The target was the NIF system FeS cluster assembly NifU C-terminal domain-containing protein from Hyphomicrobiales.

Target sequence: MRQDQTFSKPASESERARIIAETLEALREKFRADGGDIALVSIDGPRVKVRLAGACVGCGAANETLGFVRKQLSLALGGGPVSVIPALDAEPA

Starting nanobody, numbered sequentially along the chain: QVKLEESGGGLVQAGRSLRLSCAASEHLSLYLRVGWFRQAPGKERESVAVISNADDSISYADSVKGRFTISRDNAKKTLYLQMNSLKPEDTAVYYCAAGGLGKREFTSWGQGTQVTVSS

Co-folded model of the target and the binder:
Amino acid sequence: MRQDQTFSKPASESERARIIAETLEALREKFRADGGDIALVSIDGPRVKVRLAGACVGCGAANETLGFVRKQLSLALGGGPVSVIPALDAEPA
Amino acid sequence: QVKLEESGGGLVQAGRSLRLSCAASEHLSLYLRVGWFRQAPGKERESVAVISNADDSISYADSVKGRFTISRDNAKKTLYLQMNSLKPEDTAVYYCAAGGLGKREFTSWGQGTQVTVSS
């Protein structure tokens, strides 16, 4: 995914879900390099539920990390509305 | 994975200015944090200035506030450190860094550029 390109808003819910999944998968490399991980749990309208794992879990940077993920998703979706929420422990990734 | 290369260091008289540049092999917006660190002889590496890409906030070490300014040009994949009113205490190797997800602060580092401030 090239960061110097302008992204268009998705034409369908299917395309939106694909973009979210691909964007999160691309981010996993950066998370893993820092000793963590991220996985898509579910998409419910504008709400994207994720599970953070590894070194970042429970750290004071969790809110900053989720804000960063939200910004990356928003950019990939052409600036469309998106929120990122952490999964509960009982919700497998 | 990102390659970082610092430039702009050198020998300078106290009270003068230098501008450091850090060329990156990919967009710095792909990292949670980007910043400048320094290590003086016999001391541990310390944070100088850091940008968070989550909210674009900037933090500075107390010793450089009001004198140093971090900035970036995302289109040019470049991070800058403008260092004004330099003091001998600013003498160090300066490093560019990117990463900062979770407790592992930074995983990508440049090789460093020496800044020496003479009185």

All structures and outcomes here were computed by structure prediction, and none was measured.

## Mutant 1: L101P, G102L, K103S

Judged against the starting nanobody, this CDR3 mutant's predicted hold on the target was firmer. Pro101 kept leucine's packing against target Lys30, Phe31, Asp34 and Phe68, but its backbone hydrogen bond switched from Asp34 to Thr65. Leu102 added packing on target Phe31, Asp34, Gly36 and Ala55, and the backbone at 102 and 103 now bonded to Asp34. Together these changes apparently outweighed lost contacts with target Cys59 and lost hydrogen bonds from binder Asn53 and Thr107. This mutant became the template.

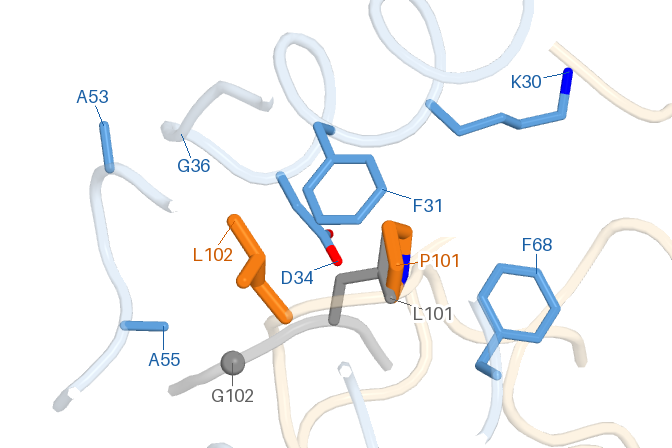
L101P and G102L near target Lys30, Phe31, Asp34 and Phe68, with old side chains gray, new ones orange and target residues blue. Throughout, dashed lines are the polar contacts of just the one model drawn; the text counts only contacts that most of the models share.

## Mutant 2: G99K

Relative to the template, G99K made the predicted interaction stronger. Neither glycine nor lysine touched the target steadily from this CDR3 position, so contacts did not explain the gain. Lys99 was carried forward.

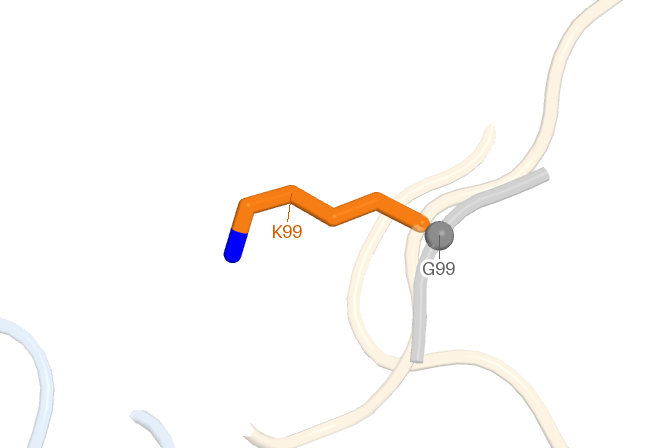
G99K, with no target residue close enough to draw.

## Mutant 3: S29A, A54D, D56E

With these mutations, the modelled complex seemed more loosely bound. Ala29 in CDR1 kept the backbone bond to target Gln72, and Glu56 in CDR2 kept the salt bridge to target Lys71. Asp54, however, put a negative charge beside target Glu64, which lost its hydrogen bond to binder Ser52. Repulsion was a plausible cause, and the template stayed.

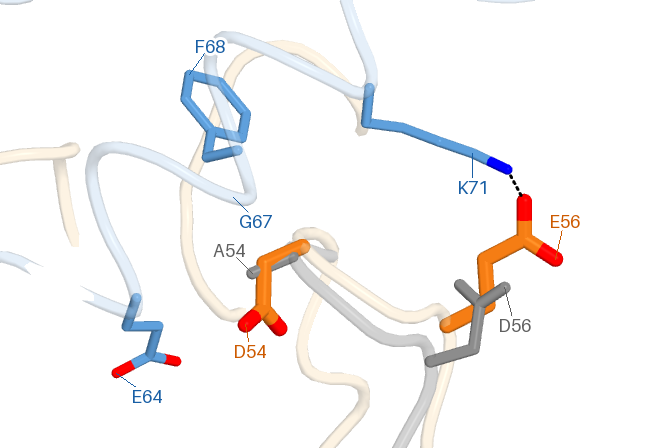
A54D and D56E near target Glu64, Gly67, Phe68 and Lys71.

## Mutant 4: A54P, P101I, R104Y

This mutant's predicted hold was far looser than the template's. Pro54 and Ile101 preserved the earlier packing, Tyr104 remained peripheral, and Lys99 gained a salt bridge to target Glu64. Yet binder Leu102 and Ser103 lost their backbone bonds to target Asp34, suggesting a less favorable CDR3 fit. None of the mutations was kept.

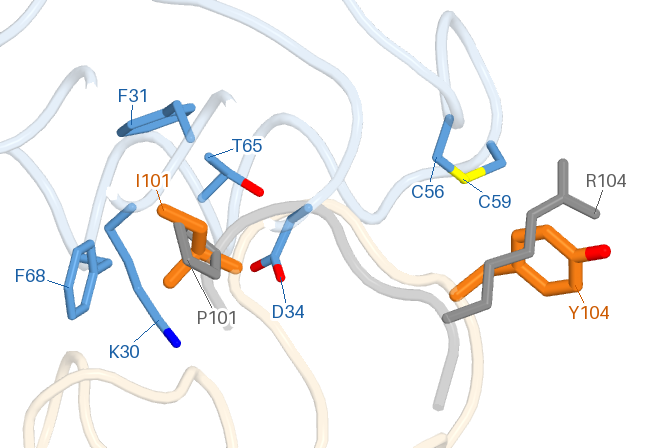
P101I and R104Y near target Phe31, Asp34, Cys56, Cys59 and Phe68.

## Mutant 5: Y31I, G100Y, S103D

These mutations made the predicted interaction weaker and were dropped. Ile31 gave up tyrosine's packing on target Lys30, which Tyr100 only grazed. Asp103 lost the backbone bond to target Asp34, perhaps because like charges repelled, and binder Leu102 traded its Asp34 contacts for target Thr65.

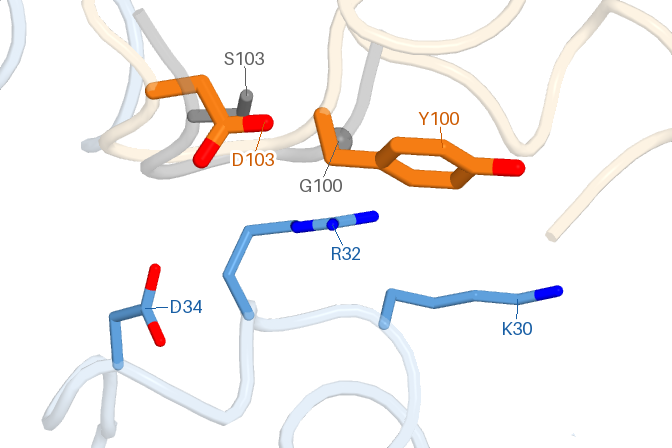
S103D and G100Y near target Lys30, Arg32 and Asp34.

## Mutant 6: R33K, A54L, D56E

The modelled complex seemed more loosely bound, leaving the template in place. Lys33 and Glu56 preserved the salt bridges to target Glu64 and Lys71, respectively. However, Leu54 lost alanine's contact with target Phe68, and binder Ser52 no longer bonded to Glu64. Retaining the charge pairs was apparently not enough.

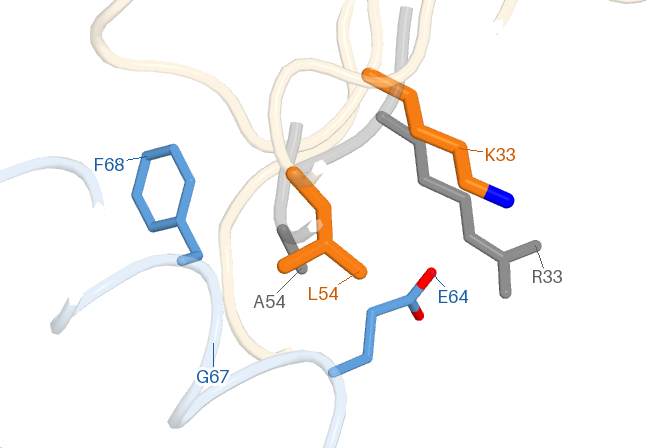
A54L and R33K near target Glu64, Gly67 and Phe68.

## Mutant 7: S29R, R33M, A54L

Against the template, the predicted hold was far looser, and the mutant was discarded. Arg29 kept the backbone bond to target Gln72, but neutral Met33 could not form a salt bridge with target Glu64. Binder Ser52 also let go of Glu64, and Leu54 packed only on target Gly67. Leaving Glu64 without its partners probably contributed.

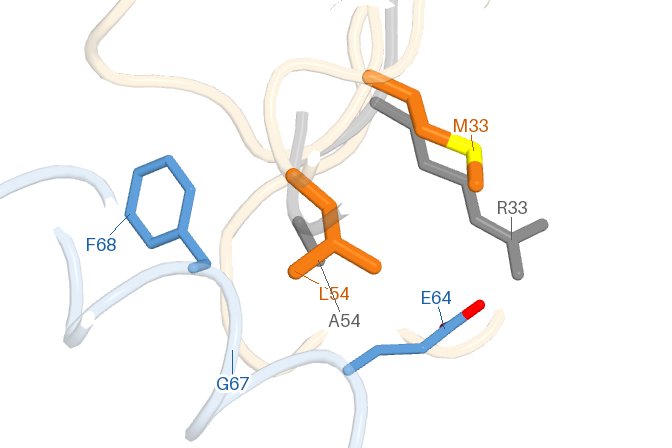
A54L and R33M near target Glu64, Gly67 and Phe68.

## Mutant 8: P101E

On its own, P101E made the predicted interaction far weaker. Glutamate still touched target Phe31 and Phe68 and made backbone bonds, but it lost the packing on target Lys30 and brought its charge close to target Asp34. A carboxylate between aromatic rings and another acid was probably costly. Pro101 stayed.

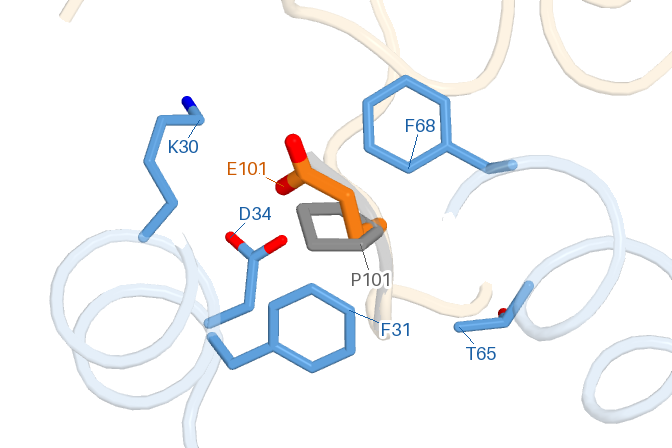
P101E near target Lys30, Phe31, Asp34, Thr65 and Phe68.

## Mutant 9: L102G

With L102G, the modelled complex seemed about as tightly bound as before. This was despite glycine only brushing target Phe31, Asp34 and Gly36, and the loss of backbone bonds at binder positions 101 to 103. The contacts did not explain this tolerance, which argued against crediting leucine alone for mutant 1. The template kept Leu102.

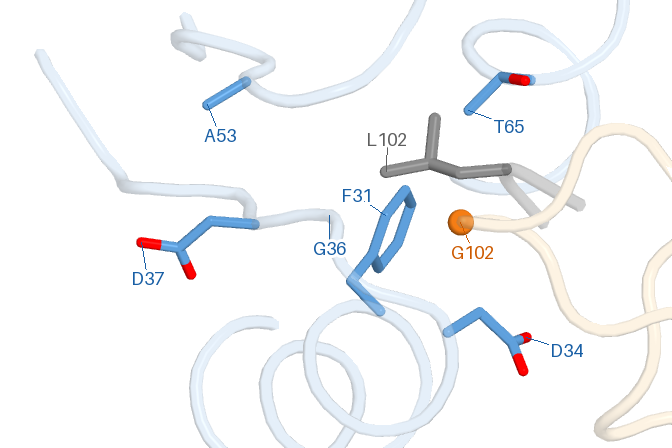
L102G near target Phe31, Asp34 and Gly36.

## Mutant 10: L32F, D56Q, P101K

The predicted hold was far looser than the template's, and the binder could not be placed with confidence. Previously, Leu32 had packed on target Glu64 and Phe68, Asp56 had paired with Lys71, and Pro101 had lain against Phe31 and Phe68. Added bulk, a lost charge pair or a charge among aromatics could each have mattered. Nothing was retained.

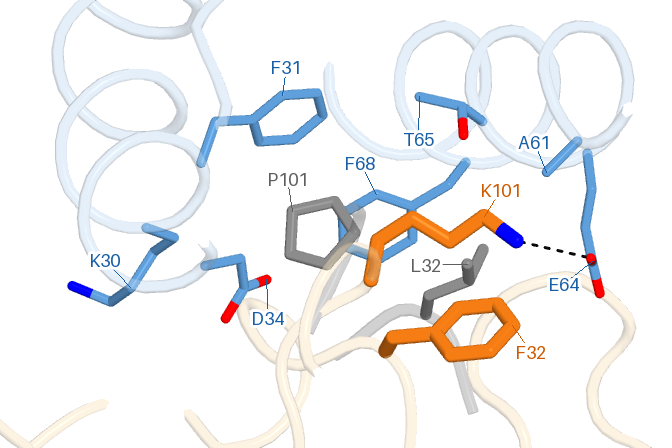
P101K and L32F near target Phe31, Asp34, Glu64 and Phe68.

## Mutant 11: L102I, S103K, E105D

Relative to the template, these CDR3 mutations made the predicted interaction stronger. Ile102 kept leucine's contacts and also reached target Gly54. Lys103, the starting residue, kept serine's backbone bond to target Asp34 and packed against it, as Pro101 now did too. Position 105 made no lasting contact before or after. A closer fit around Asp34, with a positive charge nearby, may have helped. This became the new template.

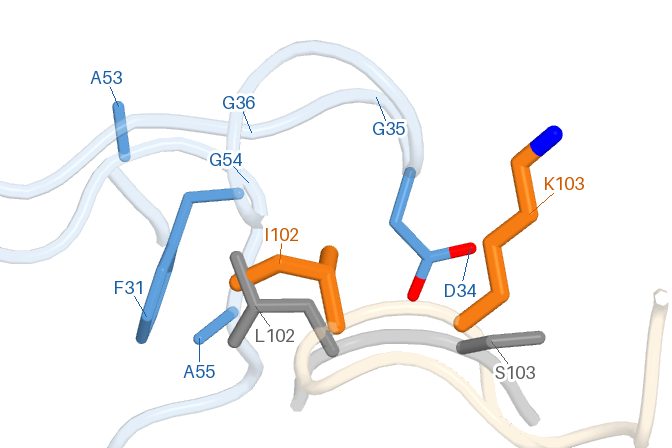
L102I and S103K near target Phe31, Asp34, Gly36 and Gly54.

## Mutant 12: L30D, R33K, G100Q

The modelled complex seemed much more loosely bound, so the template stood. Asp30 exchanged packing on target Gln3 for a salt bridge to target Arg2, and Gln100 packed on target Asp34. Lys33 kept the bridge to target Glu64 but lacked arginine's packing. Binder Tyr31 and Ser52 lost their grip on target Lys30 and Glu64, respectively, which the new contacts apparently could not offset.

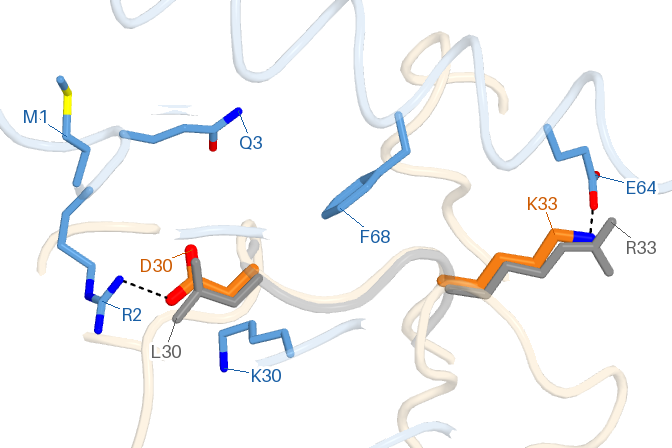
L30D and R33K near target Arg2, Gln3, Lys30 and Glu64.

## Mutant 13: R33K, A54S, G100Q

This mutant's predicted hold was far looser, and it was set aside. Gln100 gained a hydrogen bond to target Lys30 and packing on Asp34, while binder Leu30 and Pro101, respectively, lost packing on those residues. Ser54 lost contact with target Phe68. As in every R33K mutant, the Ser52 bond to target Glu64 disappeared, hinting that arginine supported this arrangement better than lysine.

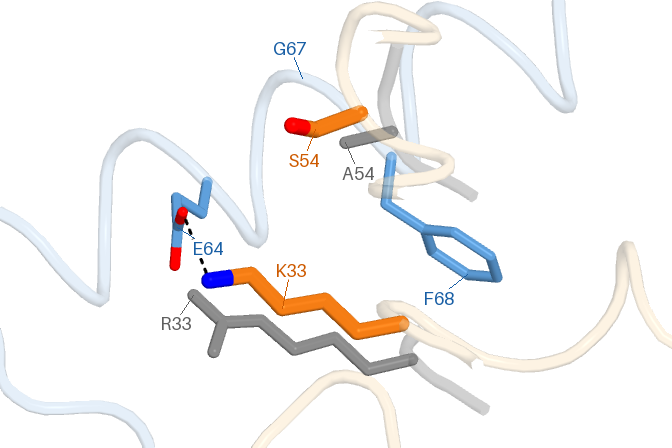
A54S and R33K near target Glu64, Gly67 and Phe68.

## Mutant 14: E26D, S52N, G100L

These mutations made the predicted interaction weaker and were not adopted. Asp26 kept the salt bridge to target Lys30, Asn52 kept the hydrogen bond to target Glu64, and Leu100 added packing on target Lys30, Ala33 and Asp34. But binder Tyr31 lost its bond to Lys30, and binder Arg33 and Ala54 stopped packing on Glu64, suggesting that the larger side chains displaced useful contacts.

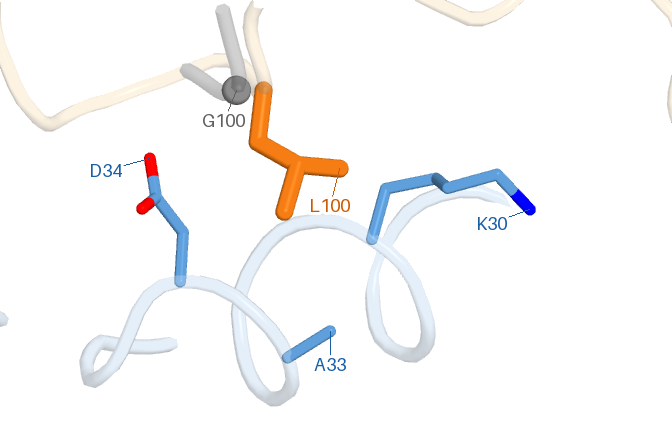
G100L near target Lys30, Ala33 and Asp34.

## Mutant 15: N53Y, D56W, K103R

The modelled complex seemed more loosely bound than the template, which was retained. Tyr53 and Arg103 reproduced their predecessors' contacts with target Phe68 and Asp34. Trp56 replaced the salt bridge to target Lys71 with mere packing, a likely cost, and binder Pro101 lost contact with target Lys30.

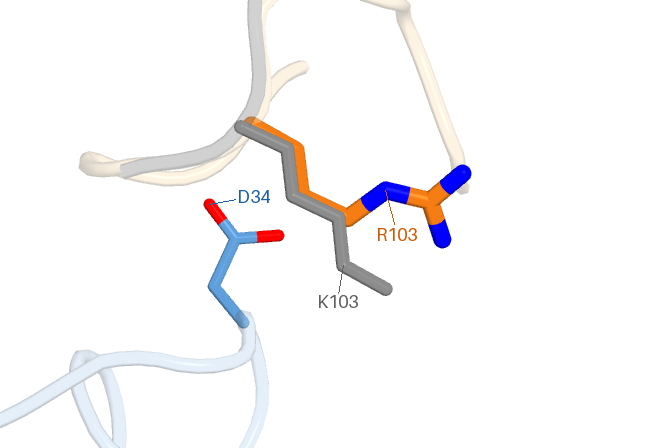
K103R near target Asp34.

## Mutant 16: P101L

Against the template, the predicted hold was neither clearly firmer nor looser. Leucine kept the packing on target Lys30 and Phe31, reached Phe68, and traded packing on Asp34 for a backbone bond. Binder Asn53 regained its backbone bond to target Lys71, while binder Leu30 lost contact with Lys30. Either nonpolar residue seemed to suit the site, and Pro101 remained.

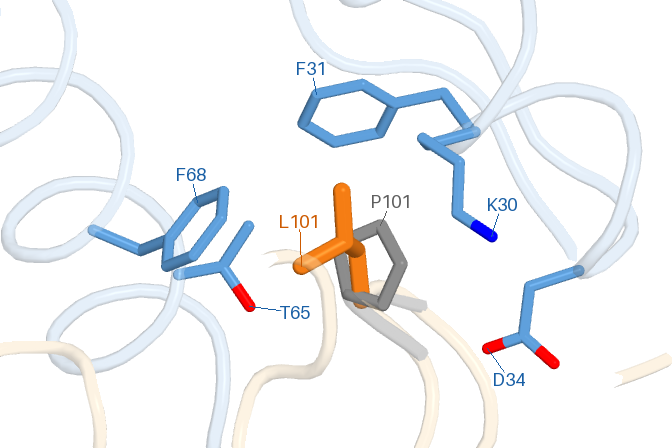
P101L near target Lys30, Phe31, Asp34, Thr65 and Phe68.

## Mutant 17: S29N, R33N, T107I

These mutations made the predicted interaction weaker and were not kept. Asn29 preserved the backbone bond to target Gln72, and Ile107, like threonine, only skimmed target Asp34. Asn33 reduced arginine's salt bridge and packing on target Glu64 to a hydrogen bond, the likeliest source of the loss.

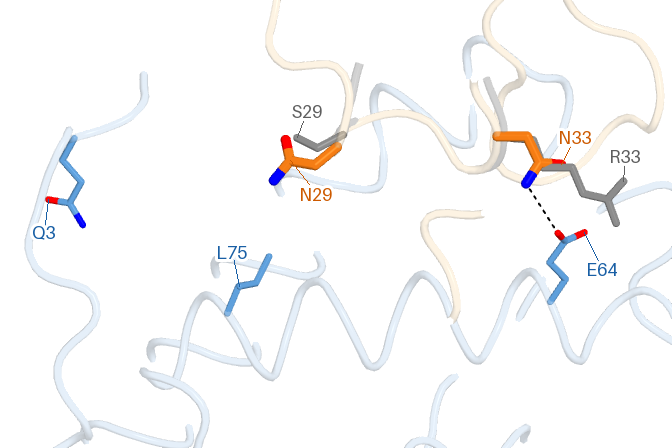
S29N and R33N near target Gln3, Glu64 and Leu75.

## The final design and the target's preferences

Mutant 11 was the best design, with a confidently modelled interface and much stronger predicted binding than the start. Its net mutations were G99K, L101P, G102I and E105D.

Final sequence: QVKLEESGGGLVQAGRSLRLSCAASEHLSLYLRVGWFRQAPGKERESVAVISNADDSISYADSVKGRFTISRDNAKKTLYLQMNSLKPEDTAVYYCAAKGPIKRDFTSWGQGTQVTVSS

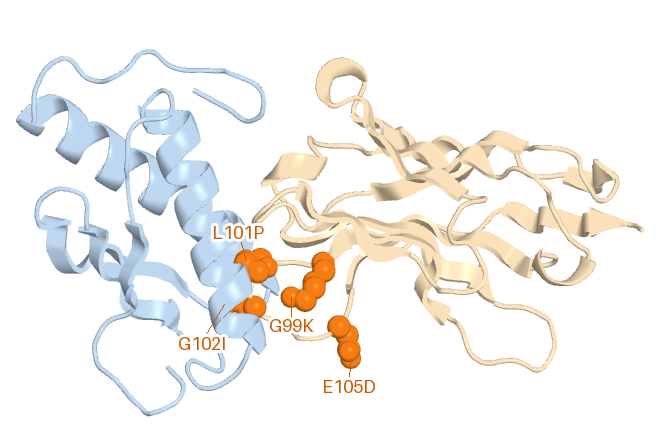
The whole final complex, with the target pale blue, the binder pale orange and side chains that differ from the start as orange spheres.

The predictions favored a CDR3 fitted around target Phe31 and Asp34: proline or leucine at 101, and Ile102 and Lys103 making backbone bonds to Asp34. Lys99 helped without a steady contact. At the target's Glu64 and Phe68, they favored binder Arg33 for charge pairing and packing, Ser52 as a hydrogen-bond donor, Leu32 for nonpolar contact and a small alanine at 54. Binder Asp56 supplied the acid for target Lys71, while Glu26, Leu30 and Tyr31 engaged target Lys30.

The clearest thing to avoid was glutamate at 101. The predictions also disfavored acids at 54 or 103, near the target's own acids, and every mutant that replaced Arg33, Ala54, Asp56 or Gly100. Those changes always came with others, so their individual costs remained uncertain.